The target is small ribosomal subunit protein uS8.

Target sequence: MSVDTLSSAMIAIRNAEMIGKERCEVMATKLVGNVLKVMKNHGYIKGYEFVKEGIRSKFVVELTGNINNCGAIRPRFSSKVTEYEKYERRYLPARDFGILIVSTTKGVMSQKEARELGLGGVLLAFVY

Starting binder sequence: SEFDKYVDYARIMLGDELSDSQIVSAVRAIMESGDEKLINRIERSVKEIDPDGMLELLKRILQ

Here is the predicted structure of the unmutated complex.
Amino acid sequence: MSVDTLSSAMIAIRNAEMIGKERCEVMATKLVGNVLKVMKNHGYIKGYEFVKEGIRSKFVVELTGNINNCGAIRPRFSSKVTEYEKYERRYLPARDFGILIVSTTKGVMSQKEARELGLGGVLLAFVY
Amino acid sequence: SEFDKYVDYARIMLGDELSDSQIVSAVRAIMESGDEKLINRIERSVKEIDPDGMLELLKRILQ
């Protein structure tokens, strides 16, 4: 069993939303921070705060109740621009509902932004 | 402290781009500058989750 910090973070967020918490804590890593930035920019979280606790650092995520479900995508499929619709149907409940978060050569962004830029990428997470 | 917070954030988000000594030196220079614009820029980059903006700022300080 391997530990995946993005998977753990997304599970923590989903569980906190499910029970109506206003905040949750996740491990601070570059990947998690980039994913959280996308979620904030699309209104799924209010924001997050970086907190140093000794040698370990965390993000404290401020929740708004705007997440119905979220999770990491495993395996991390590579997608062409023309293939995003396939993955949207697989992971999201309806057309234009929710986002996929992808890693592209121009950074971590939603599949909507990646499509506008003409960029394929590696699927990281879904949020709706 | 705010210094320690900014250094740790930069280590996590920018560690692939900058060495630890570069991060410490640049953040120290900003925090000790007395320049409110620079201090506000680094604070905003952390609060608004803008690591690219922080990288640009730190690289400018280091040159």

All structures and changes in binding described here are computed predictions, not measurements.

What does I12→S do in the binder's first helix?

Prediction: The mutant scores below the starting design. I12 rests against the target's A28, T29 and F50, and with serine the binder cannot be placed reliably. A small polar side chain probably leaves this patch uncovered.

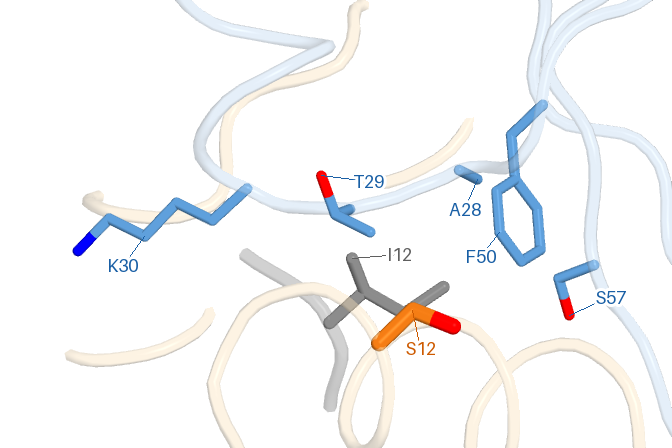
I12→S near target A28, T29 and F50, with the old side chain gray, the new one orange and target residues blue. The close-ups each come from a single predicted structure, whose polar contacts are dashed; only those that persist from model to model count as bonds in the text.

How does D50→G fare in a binder loop?

Prediction: It scores below the starting design. D50 only grazes the target's K37, yet glycine leaves the binding arrangement uncertain. Losing a negative charge near lysine, or loosening the loop, may be responsible.

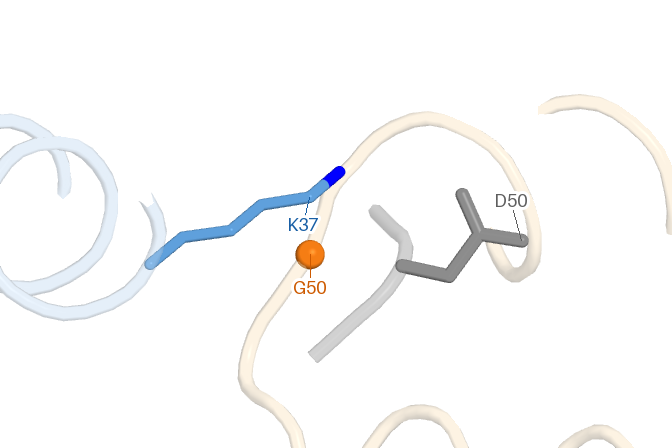
D50→G beside target K37.

What about D8→E, in the first helix?

Prediction: This mutant scores above the starting design and becomes the running best. D8 lies against the target's F50 and K52 and forms a salt bridge with the lysine. Glutamate touches both without that bridge, so the contacts do not explain the gain, though its extra length may fit more comfortably.

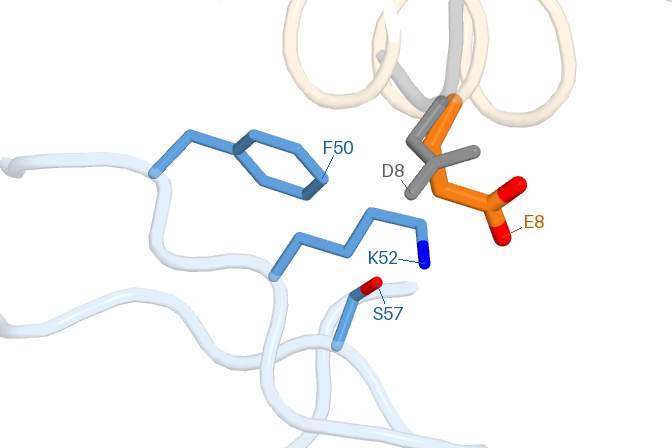
D8→E with target F50, K52 and S57.

What happens with D4→E/E8→K, both in the first helix?

Prediction: The pair scores far below the running best. Binder D4 had brushed the target's K52 while E8 met F50 and K52; now no dependable complex emerges. The new lysine may repel K52, but neither substitution is tested alone.

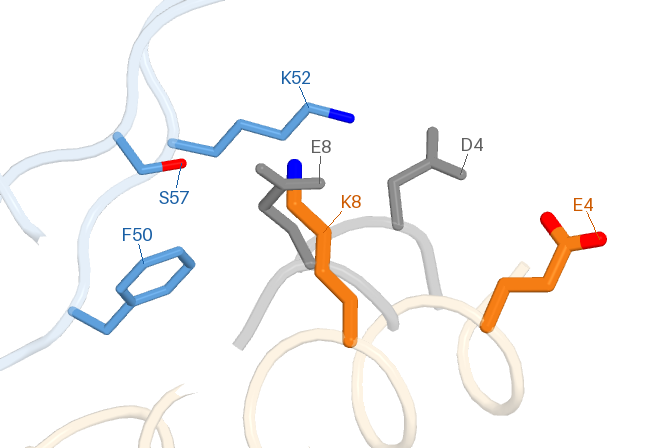
D4→E/E8→K near target F50 and K52.

How does the binder respond to I12→V?

Prediction: It scores below the running best. Valine keeps the target's A28 and T29 but loses F50, and binder M13 loses target G33. Being a carbon smaller, valine seems to fill the space less well.

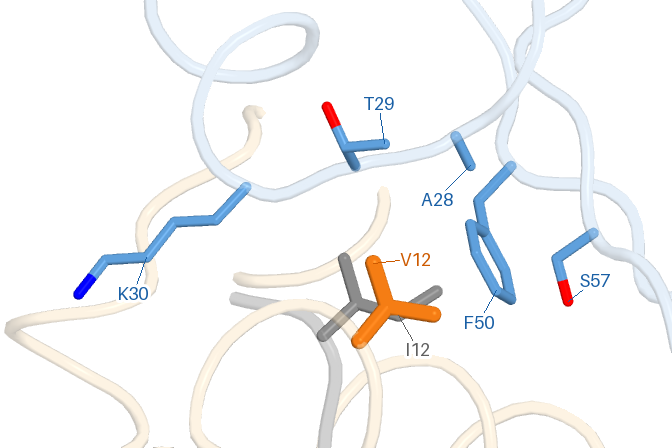
I12→V facing target A28, T29 and F50.

What does Y9→I change in the first helix?

Prediction: The mutant scores below the running best. Y9 hydrogen-bonds to the target's Y48 and leans on F50 and F59. Isoleucine retains both phenylalanines but loses the bond. That loss may matter, as may branching close to the backbone, which helices tend to disfavor.

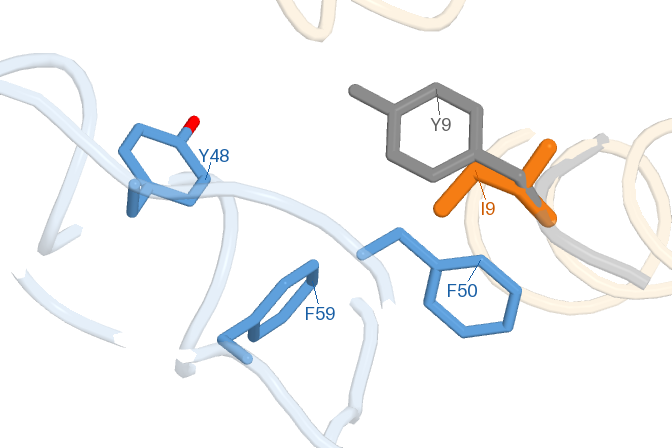
Y9→I among target Y48, F50 and F59.

What comes of E8→Y?

Prediction: It scores far below the running best. E8 sits against the target's F50 and K52, whereas the tyrosine mutant has no convincing placement. The ring may be too bulky, and it removes a negative charge beside the lysine.

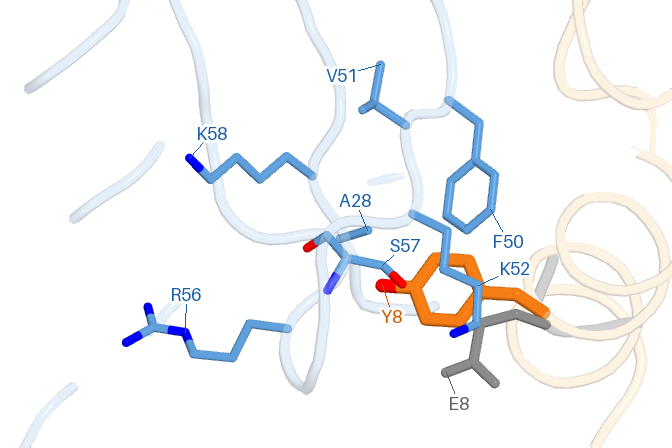
E8→Y laid onto the earlier design's pose, near target F50, K52 and S57.

How does D16→T fare, further along the first helix?

Prediction: This substitution scores below the running best. D16 forms a salt bridge with the target's K30, which neutral threonine hardly reaches. The lost charge pairing is the likely cost.

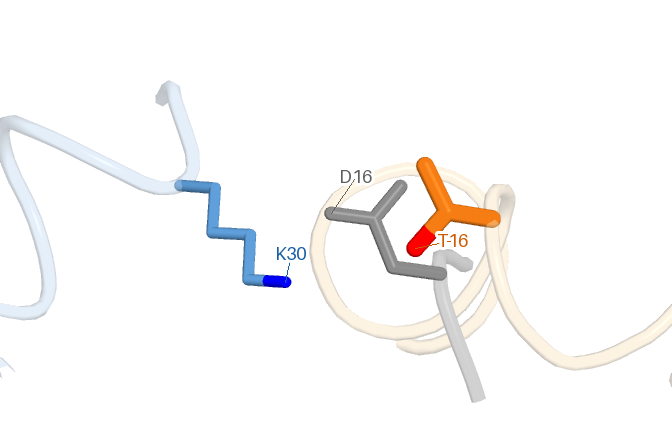
D16→T beside target K30.

What about D4→Y?

Prediction: The mutant scores below the running best. Either side chain only skims the target's K52, so the contacts offer no explanation. Aspartate may attract the lysine from a distance.

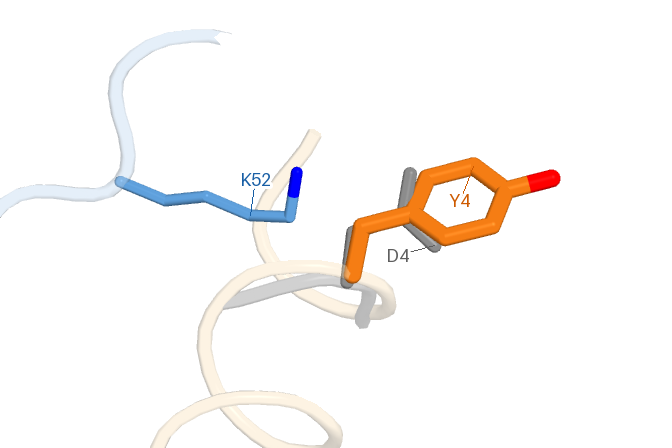
D4→Y beside target K52.

What happens with Y9→L?

Prediction: It scores above the running best and is carried forward with E8. Leucine keeps the target's F50 while giving up F59 and the hydrogen bond to Y48, so that bond appears dispensable. Its advantage over isoleucine may lie in its shape or its greater preference for helices.

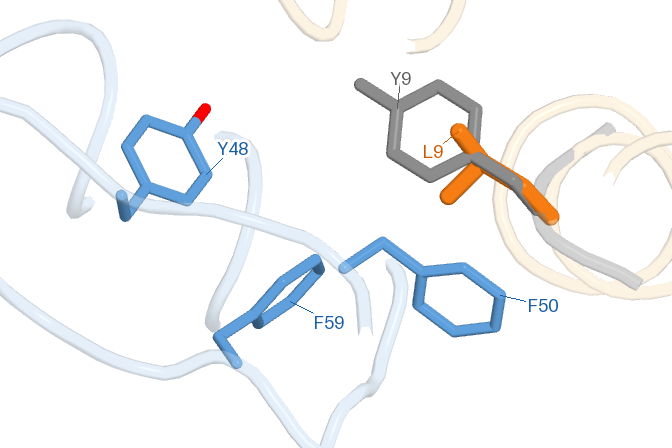
Y9→L among target Y48, F50 and F59.

What does I49→M do in the binder's loop?

Prediction: The mutant scores far below the running best. I49 makes a backbone hydrogen bond to the target's K37 and nestles against Y48, E49, F50 and F59. Methionine retains only Y48 and F59, and the binder shifts, suggesting that the loop helps hold it in position.

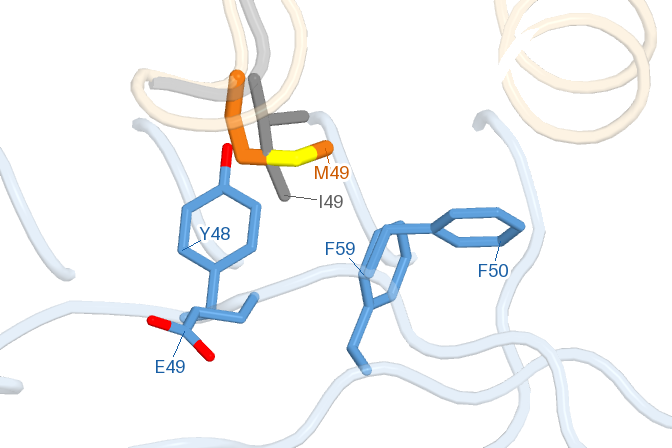
I49→M with target Y48, E49, F50 and F59.

How does the binder respond to I12→D?

Prediction: It scores far below the running best. Isoleucine had covered the target's A28, T29 and F50, and aspartate yields no trustworthy bound structure. Burying a charge against this uncharged patch is probably costly.

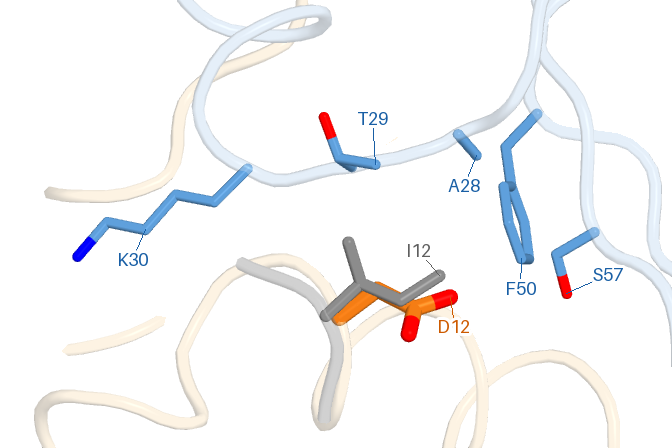
I12→D laid onto the earlier design's pose, near target A28, T29 and F50.

What does I12→V do now that the binder carries L9?

Prediction: It scores about level with the running best, and I12 stays. This time valine holds the target's T29 and F50 and loses A28. Keeping F50 may be why the same substitution is tolerated here.

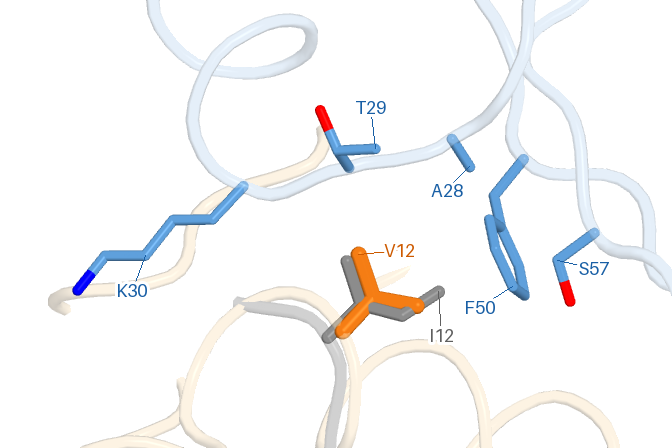
I12→V near target A28, T29 and F50.

What about I49→M/P51→F, in the loop and the adjoining fourth helix?

Prediction: Together they score above the running best, and both are kept. M49 preserves the backbone hydrogen bond to the target's K37 and contact with Y48, F50 and F59, losing only E49. Binder P51 had lightly touched target N34; F51 touches G33, N34 and Y48, also lightly.

Since I49→M alone scores far below the same design, P51→F makes the difference in this pairing, perhaps because removing a rigid proline lets the loop settle. Whether it helps without methionine is untested.

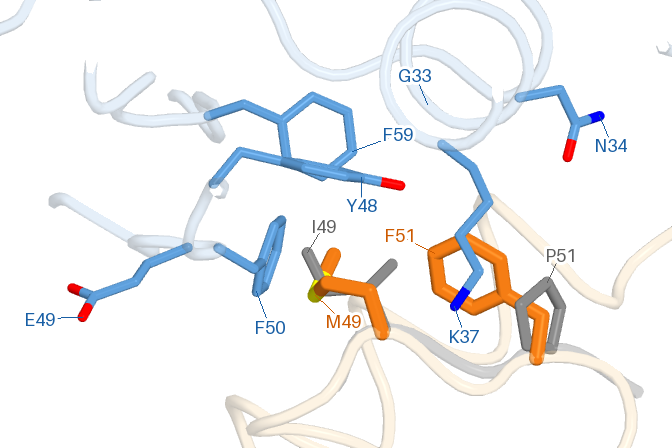
I49→M/P51→F with target G33, N34, K37, Y48, F50 and F59.

What comes of M13→Y in the first helix?

Prediction: The mutant scores far below the running best. M13 lies along the target's K30 and G33, and tyrosine trades G33 for F59. Binder I12 gains contact with K30, while binder D16 loses its salt bridge to it. The larger ring may push the lysine away from its partner.

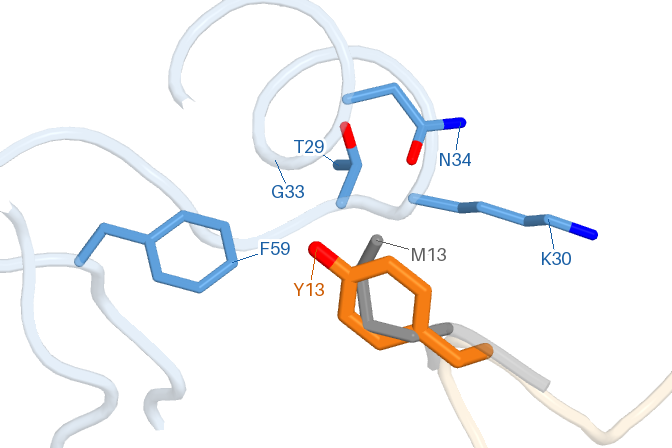
M13→Y near target K30, G33 and F59.

How does E8→Y fare with L9, M49 and F51 in the binder?

Prediction: Again it scores far below the running best. Glutamate's contacts with the target's F50 and K52 give way to an uncertain arrangement, so the intervening substitutions do not appear to help this site accept tyrosine.

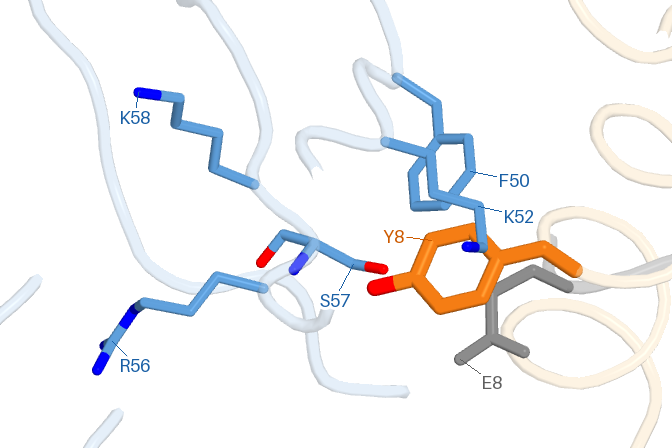
E8→Y laid onto the earlier design's pose, beside target F50, K52 and S57.

What happens with L9→W/I12→W?

Prediction: The pair scores far below the running best. Both original residues press on the target's F50, with I12 also reaching A28 and T29, and the mutant cannot be positioned with confidence. Two tryptophans probably crowd this face of the helix, though their separate effects are unknown.

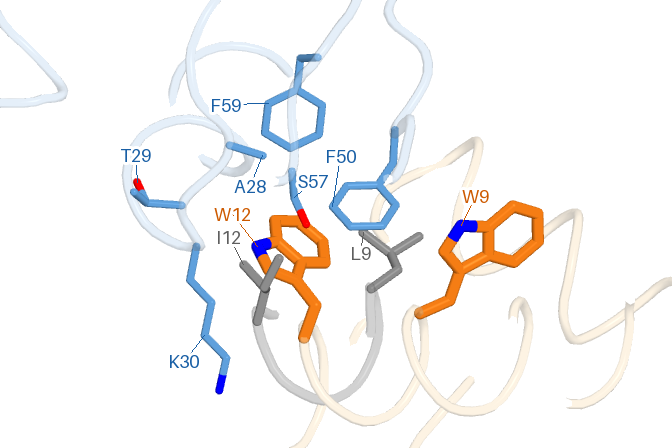
L9→W/I12→W around target A28, T29, F50 and F59.

The best design overall carries D8→E/Y9→L/I49→M/P51→F. It scores far above the starting design, and its interface is predicted with confidence.

Final binder sequence: SEFDKYVELARIMLGDELSDSQIVSAVRAIMESGDEKLINRIERSVKEMDFDGMLELLKRILQ

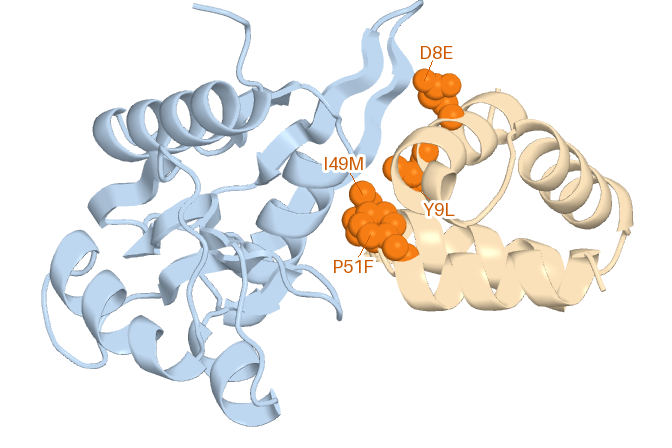
The whole final complex, with the target pale blue, the binder pale orange and side chains that differ from the start as orange spheres.

What does this target want from a binder?

The predictions favor a helix that surrounds the target's F50 with binder K5, E8, L9 and I12. Glutamate is preferred at position 8, beside target K52, and leucine at 9. Position 12 calls for a medium-sized hydrophobic side chain: isoleucine, with valine matching it only alongside L9. Flexible M13 and acidic D16 suit the target's K30, and aspartate does better than tyrosine at binder position 4.

They also favor a second anchor, where binder E48 and M49 make backbone hydrogen bonds to target K37, and M49 meets target Y48, F50 and F59. Methionine is favored there only together with binder F51, and the aspartate between them is preferred to glycine.

Predicted binding suffers with polar or charged residues at binder position 12, tyrosine at 8 or 13, isoleucine at 9, threonine at 16, paired tryptophans at 9 and 12, and lysine at 8 combined with glutamate at 4.